# Editing a minibinder against a ferric uptake regulation protein

The binder covers a patch of helices and loops on a ferric uptake regulation protein from Muribaculaceae, where charged side chains lie among nonpolar ones. It is an 84-residue minibinder that meets this surface with its strands and their adjoining loops. All structures and outcomes here come from computer prediction rather than measurement, so real binding may differ.

Target sequence: MTDDKQKLAAKNMLDTYLKAHRLRRTPERYVVLDKVSEATRPFGVDEIVQAVAEEGFLLSRTTVYSTLALFVKCGIVRMHRFGTSKSAKYERASIADGLIHLICSQCGKVKEVKDPALTASVTNRSYSAFHPAHSCLYVYGTCSTCSRKNRKTRKSEKTTHNTNKKK

Starting binder sequence: SRDRRNRRLLLRKLRRKLRRERVSRRKRRRAIRKARRLFRRILRARKRGKSYKFRVRFSDGTEVFVMVPLKGFKKVKVFVVKWN

Structure prediction before any mutation:
């Protein structure tokens, strides 16, 4: 119940960054920010283009790309390249920083597990000659669906092999 | 006329959103005056299938951005940005 607080916090992060770097403010950036602030799952550029278009604003893919890149620099979103995906996914930093991302190397499915204690322990530990700011956790493996497929393939190959031996 | 009705709707929505963003009465009046002056241009943009944007800059560093969408005036967006 704090969507307005989250939107205000993200807006403050953007405004602070733009001021510190003497960058111009443009309304397109705030339109994109609204849609980013509403997202509860990872999203791509096309999802934002579509969401903004549904509200009656046409933004180019290039404008959305550059705006999301700016939001990464501001710390508003984190950019993910999940294993098998060819395109970047973005996620609000406030969500991503508390999650473990479980990625199937075979099918590319991503499962998110909340574990803020673990993620905080990674970020908050002492590192030699380094001051950590944030972290994102990725765990690669095989999902249950793909694991079952692998067993079916082995059983099918074993059956075929045994049949060939009898011949 | 339909244009006068549409102008009233735009200005009413803009005023409401400016109040929600806690824009002072003086700044709200100035933003409303600018929207009124720009209304013909806003309509022309809509006929071309384009949204319309404008801003109002104030001496204290406050900027108010207004975005008018392609369809209707109900989804007008207002963004208020302040510098110190």
């Amino acid at each position: 119940m704090t969507d307005d607080k989250q939107k205000l916090a993200a807006k403050n992060m953007l405004d602070t960054y733009l001021k510190a770097h003497r960058l111009r403010r443009t309304p397109e950036r705030y339109v994109v920010l609204d849609k980013v602030s509403e997202a509860t799952r990872p999203f791509g550029v096309d999802e934002i283009v579509q969401a903004v278009a549904e509200e009656g604003f046409l933004l180019s893919r290039t404008t959305v790309y550059s705006t999301l890149a700016l939001f990464v620099k501001c710390g508003i979103v984190r950019m993910h390249r999940f294993g098998t995906s060819k395109s970047a996914k973005y996620e609000r930093a406030s969500i991503a920083d508390g999650l473990i991302h479980l990625i199937c190397s075979q099918c590319g499915k991503v499962k998110e597990v909340k574990d803020p204690a673990l993620t905080a322990s990674v970020t908050n530990r002492s590192y030699s000659a380094f001051h950590p700011a944030h972290s994102c956790l990725y765990v690669y493996g095989t999902c249950s669906t793909c694991s079952r497929k692998n067993r079916k393939t082995r059983k099918s190959e074993k059956t075929t092999h045994n049949t060939n031996k009898k011949k | 006329s339909r244009d006068r009705r549409n102008r009233r709707l735009l200005l009413r929505k803009l005023r409401r959103k400016l109040r929600r963003e806690r824009v002072s009465r003086r700044k709200r009046r100035r933003a409303i005056r600018k929207a009124r002056r720009l209304f013909r241009r806003i309509l022309r943009a809509r006929k071309r299938g384009k949204s319309y944007k404008f801003r109002v800059r104030f001496s204290d560093g406050t900027e108010v951005f207004v975005m008018v969408p392609l369809k209707g005036f109900k989804k007008v967006k207002v963004f208020v940005v302040k510098w110190n």

Every edit is to the binder. Each design is made from, and compared with, the parent sequence, meaning the best one so far.

## 1. L70W and F79M

True or false: would the L70W and F79M variant outperform the parent sequence in binding? False, it is predicted to underperform by far.

In the parent, the binder's loop residue L70 forms a backbone hydrogen bond with target G56 and touches L58. F79, on the third strand, rests against target Y30, V31 and D34. The variant has no reliable pose, so neither added bulk at 70 nor the lost ring at 79 can be singled out.

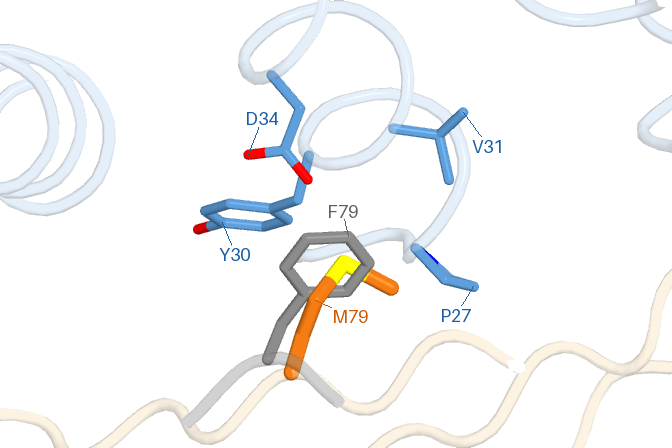
F79M beside target P27, Y30, V31 and D34, with the old side chain gray, the new one orange and target residues blue. Dashes in these pictures mark polar contacts in a single prediction; some don't hold up in repeat predictions, and the text doesn't count them.

## 2. M67L and L70Y

Are M67L and L70Y bad news for binding? No, the prediction is neither good nor bad, and the parent stays.

On the binder's second strand, M67 lies against target P27, V31 and F57. Leucine keeps P27 and F57 but loses V31, while Y70 retains the old leucine's contacts. The shared nonpolar character of methionine and leucine may explain the tolerance.

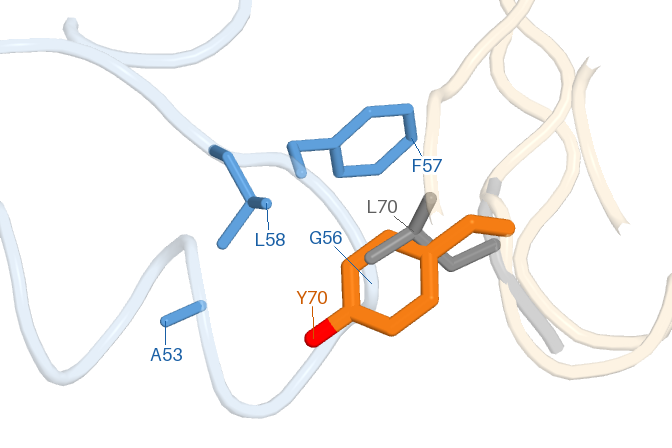
L70Y near target G56, F57 and L58.

## 3. E63Q and M67Q

Do E63Q and M67Q leave the target bound more firmly? No, much less firmly, according to the prediction.

Binder E63, on the second strand, forms a salt bridge with target R25, which neutral glutamine cannot do. M67Q brings a polar amide to a nonpolar patch. That mismatch is a plausible cause, but no dependable pose emerges to test it.

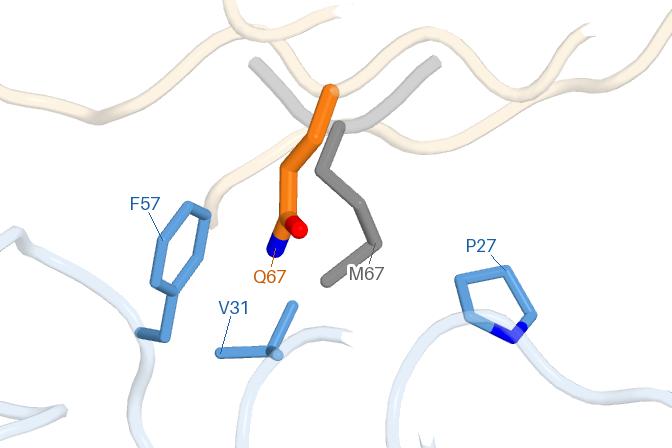
M67Q with target P27, V31 and F57.

## 4. K53A and F79L

Do K53A and F79L help or harm binding? They are predicted to harm it.

Alanine removes the charge that lets K53, on the binder's first strand, pair with target E28. Leucine offers target Y30 and V31 less surface than phenylalanine does. Either loss could matter, and the variant's placement is too uncertain to say which.

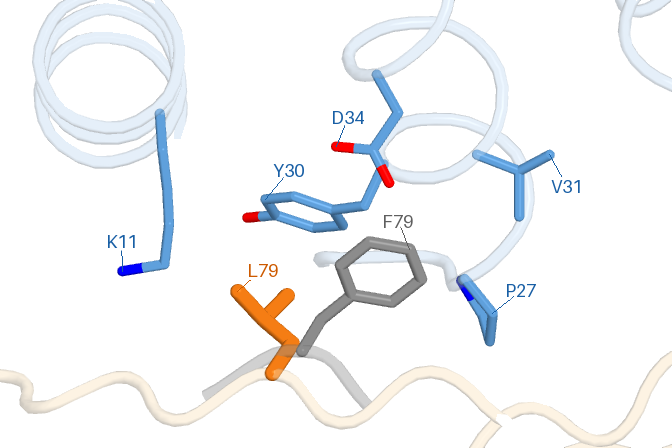
F79L near target Y30, V31 and D34.

## 5. F65H and F79P

True or false: do F65H and F79P strengthen binding? False, predicted binding gets weaker.

Binder F65, on the second strand, covers target R25 and P27, but histidine keeps only R25. Proline at 79 keeps target Y30 and gives up V31 and D34. Both edits shrink the covered surface, and proline also lacks the backbone NH used in strand pairing, so both may contribute.

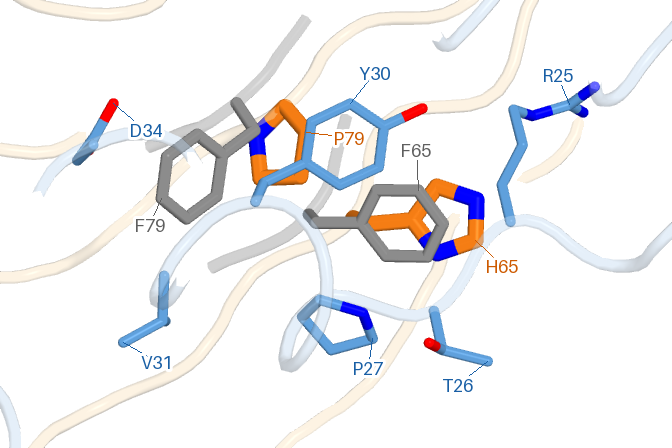
F79P and F65H with target R25, P27, Y30, V31 and D34.

## 6. M67Q and K75Y

Would M67Q and K75Y impair recognition of the target? Yes, severe impairment is expected.

The binder's loop residue K75 lies against target E55, and tyrosine replaces it with an uncharged ring. No trustworthy pose results. Glutamine at 67 has now fared badly with different partners, which casts suspicion on an amide beside target P27, V31 and F57.

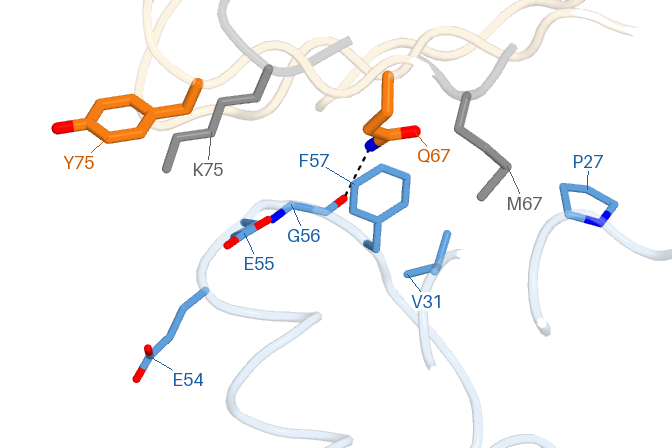
M67Q and K75Y near target P27, V31, E55 and F57.

## 7. L70I and F79R

True or false: would L70I with F79R bind better than the parent sequence? False, it is predicted to fall far behind.

Isoleucine adds branching beside the backbone that bonds to target G56. Arginine might seem a good partner for target D34, but it also puts a charge where the binder's F79 ring meets Y30 and V31. That is a possible cost, though the model finds no convincing pose.

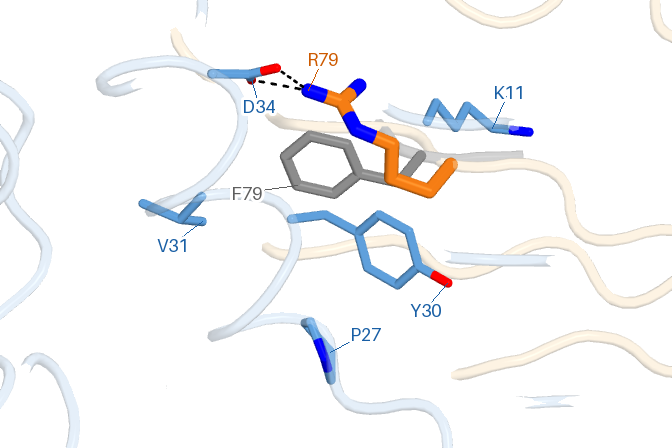
F79R beside target Y30, V31 and D34.

## 8. P69R

Is P69R bad news for the binder? Yes, very bad news for predicted binding.

This lone edit leaves the binder without a reliable pose. Its P69 sits against target G56 and F57, just before the residue that hydrogen-bonds to G56. Proline is compact and restricts the backbone, so long, flexible arginine probably spoils the fit or the shape of this loop.

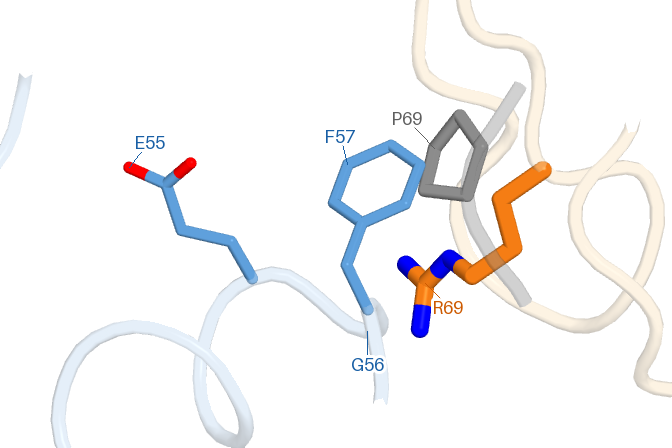
P69R with target E55, G56 and F57.

## 9. R28Q and K75N

Do R28Q and K75N give a firmer hold on the target? Yes, the predicted hold is firmer, and this design becomes the parent sequence.

Position 28, in the binder's second helix, has no lasting target contact before or after. N75 only grazes target E55 and F57, whereas lysine rested on E55. Elsewhere, binder G61 gains a backbone hydrogen bond to target R25, but binder R55 nears the like-charged target R24. These mixed changes do not clearly explain the gain or assign it to either edit.

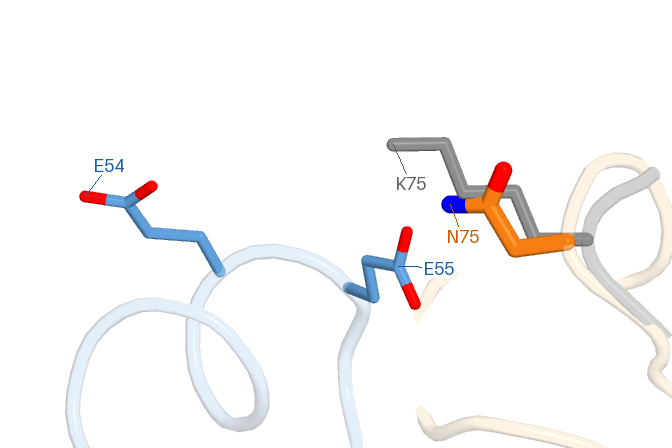
K75N near target E54 and E55.

## 10. N75R

Does N75R help or harm binding? It harms predicted binding, so N75 stays.

Arginine replaces asparagine's light touch with packing against target E55 and a hydrogen bond to the backbone of E54. The contacts look better and do not explain the loss. A positive side chain beside acidic residues is no guarantee of improvement.

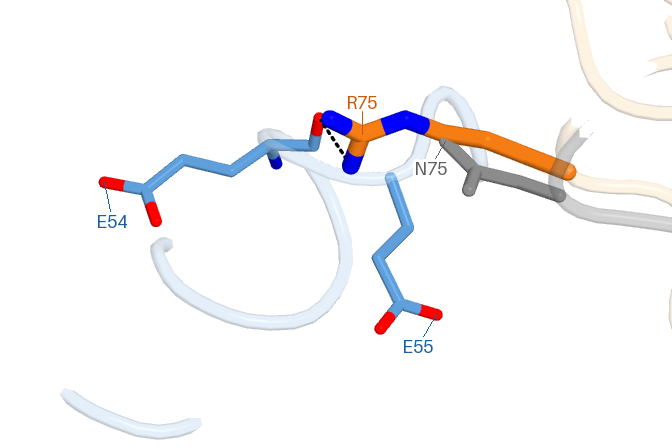
N75R beside target E54 and E55.

## 11. K53Y and K77Q

True or false: do K53Y and K77Q strengthen binding? False, the model expects far weaker binding.

K77, on the binder's third strand, forms salt bridges with target D34 and E55 and lies against F57. Binder K53 pairs with target E28. Neither replacement is charged, and the pose becomes uncertain. Lost charge pairing is a likely reason, though each lysine's share is unknown.

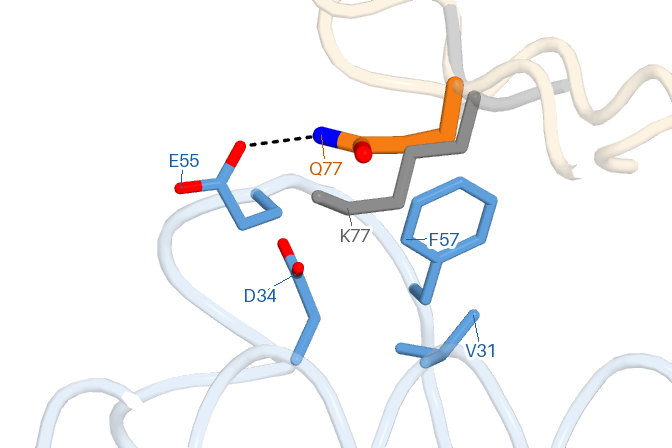
K77Q with target V31, D34, E55 and F57.

## 12. L70N

Would L70N impair recognition of the target? No, predicted recognition improves, and the edit is carried forward.

Asparagine keeps the backbone hydrogen bond and packing with target G56 but lets go of L58. Meanwhile, binder S51 meets target F57, binder K53 settles against target P27 and E28, and binder R55 leaves target R24, although the G61 hydrogen bond is lost. The L58 contact appears dispensable, and the gain may come from a small shift in how the binder sits.

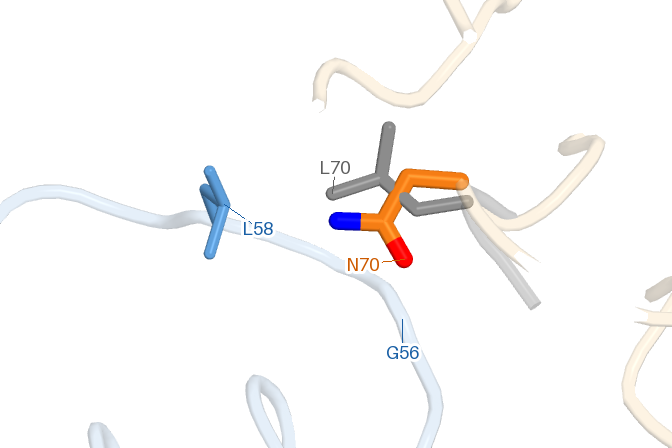
L70N near target G56 and L58.

## 13. E63L and W83D

True or false: would the E63L and W83D variant outperform the parent sequence? True, it is predicted to do so, and it becomes the new parent.

Leucine at 63 trades the salt bridge with target R25 for packing, plausibly along the arginine's hydrocarbon stem. Near the binder's end, W83 touches target L18, K19 and R25 and hydrogen-bonds to K19 through the backbone, whereas D83 only brushes R25. Binder F65 gains target T26. The pair improves despite the lost tryptophan contacts, but this comparison cannot divide the credit.

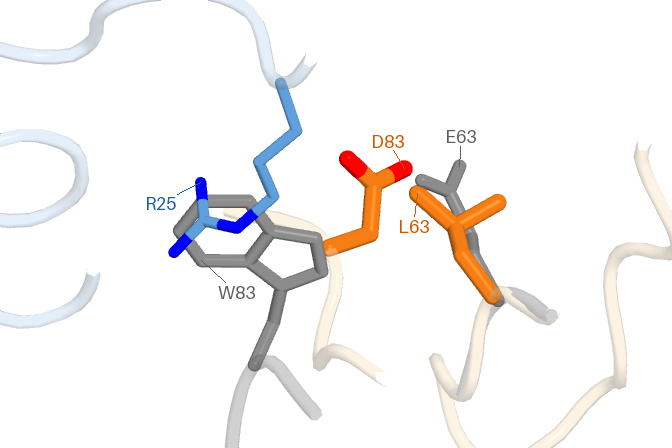
W83D and E63L around target R25, with the old binder laid onto the new pose.

## 14. R55I and L63E

Are R55I and L63E bad news for binding? Yes, the prediction worsens, and the parent stays.

Binder position 55, on the first strand, has no steady target contact with either side chain. E63 restores its salt bridge with target R25, and D83 forms one too. However, binder F65 loses target T26, and binder K82 loses a backbone hydrogen bond to R25. This suggests that leucine suits position 63 better, although R55I could contribute indirectly.

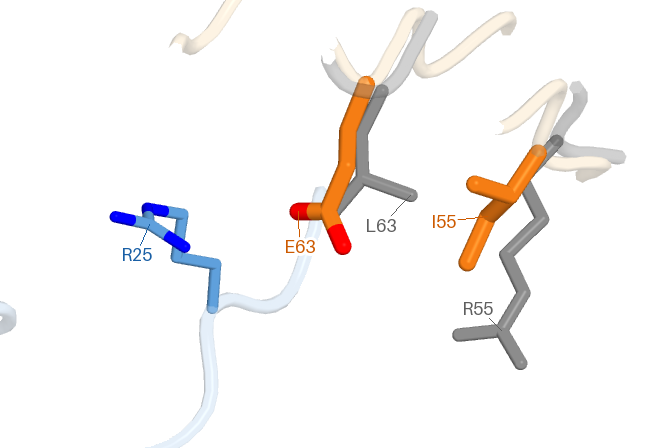
L63E and R55I with target R25.

## 15. I32V and M67N

Do I32V and M67N leave the target more firmly bound? No, the computed binding is far weaker.

I32, in the binder's second helix, makes no steady target contact, though trimming it could affect the fold. Asparagine at 67 is shorter and more polar than the methionine lying on target P27, V31 and F57. As with glutamine there, no credible pose appears, adding to the evidence against amides at this position.

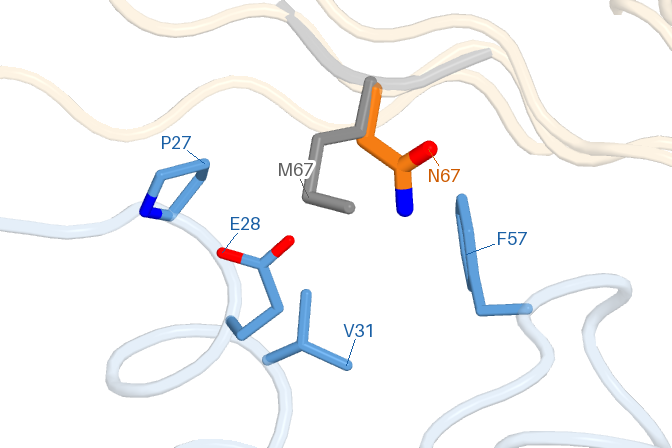
M67N near target P27, V31 and F57, with the variant laid onto the earlier design's pose.

## 16. G49V and N70Q

Do G49V and N70Q help or harm binding? The model says they harm it.

The binder's loop residue G49 just reaches target L58, whereas valine makes no steady contact. Q70 preserves asparagine's contacts with target G56, but binder S51 loses target F57. Glycine permits backbone angles that valine resists, so a disturbed loop is possible, as is a cost from the longer glutamine.

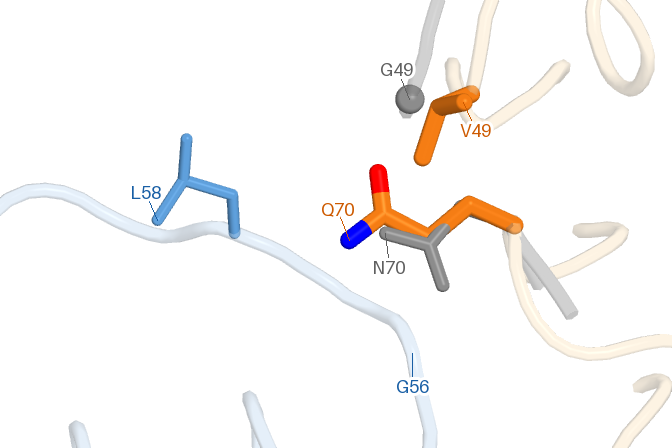
N70Q and G49V beside target G56 and L58.

## 17. S51W and M67F

True or false: do S51W and M67F strengthen binding? False, predicted binding drops sharply.

The binder's small loop residue S51 touches target F57. Tryptophan also reaches E28, L58 and L59, and hydrogen-bonds to the L58 backbone. F67 retains methionine's partners. Yet binder F65 loses target T26, and F79 loses target V31. The bulky rings may push the binder out of its close fit, despite the added contacts.

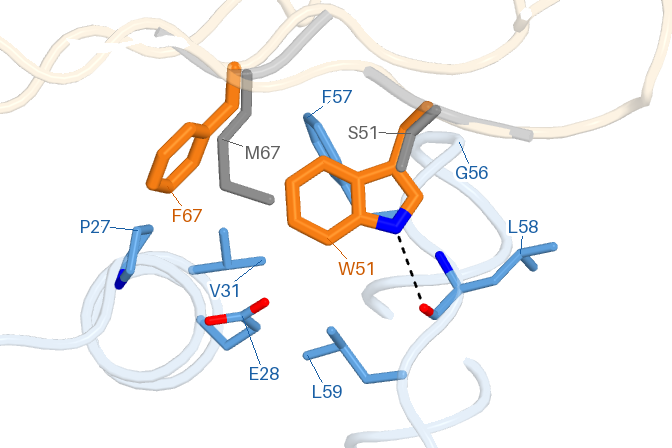
M67F and S51W with target P27, E28, V31, F57, L58 and L59.

## 18. K71R and F79L

Would K71R and F79L impair recognition of the target? Yes, a large loss is predicted, so the parent stays.

The binder's loop residue K71 skims target E54 and G56, while arginine hydrogen-bonds to the E54 backbone. L79 keeps target Y30 but loses V31, and binder F65 and V81 lose target T26 and Y30, respectively. Every design replacing F79 fares worse, suggesting that its ring matters, although each also carries another edit.

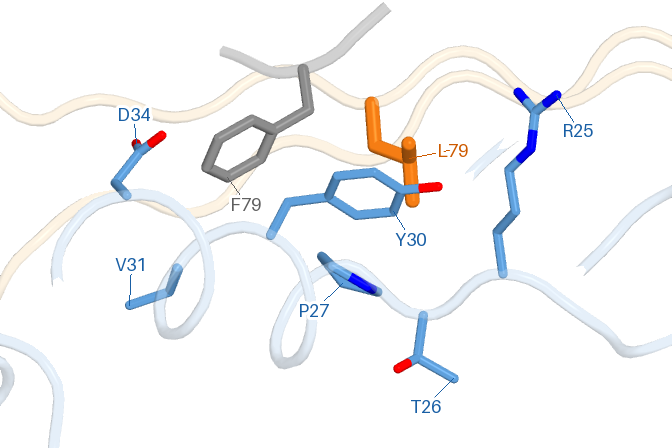
F79L near target P27, Y30, V31 and D34.

## The resulting binder

Design 13 is the best overall, carrying R28Q, E63L, L70N, K75N and W83D. It has a confidently modelled interface and is predicted to bind far better than the starting sequence.

Final binder sequence: SRDRRNRRLLLRKLRRKLRRERVSRRKQRRAIRKARRLFRRILRARKRGKSYKFRVRFSDGTLVFVMVPNKGFKNVKVFVVKDN

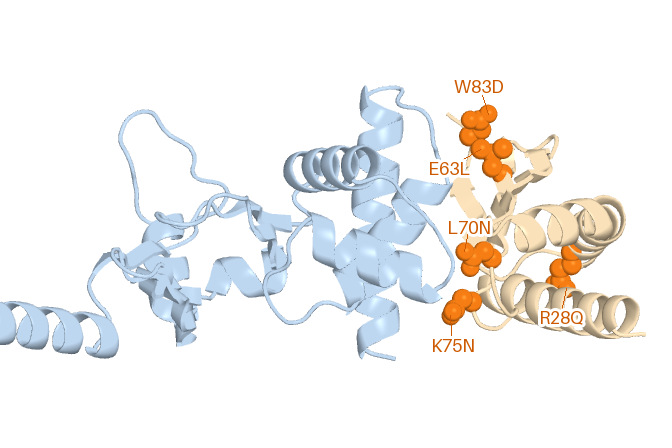
The whole final complex, with the target pale blue, the binder pale orange and side chains that differ from the start as orange spheres.

## What this target wants

The predictions favor a nonpolar center on the binder's strands. L63 and F65 cover target R25, with F65 extending over T26 and P27. M67 meets target P27, V31 and F57, while F79 covers Y30 and V31 and V81 touches R25 and Y30. Position 79 appears to need its aromatic ring, and 67 a nonpolar aliphatic chain such as methionine or leucine, though this evidence comes from paired edits.

Around that center, the favored design keeps positive K53 facing target E28 and K77 facing D34 and E55. Its loops use small S51 against target F57, rigid P69 against G56 and F57, and short, polar asparagines at 70 and 75. Backbone hydrogen bonds join binder N70, V80 and K82 to target G56, K11 and R25, respectively, and a large residue at 83 appears unnecessary.

The clearest edits to avoid are arginine at 69 or 75, each predicted to weaken binding on its own. The predictions also disfavor amides at 67, replacing F79, removing the charges at 53 and 77 together, and placing large rings at both 51 and 67.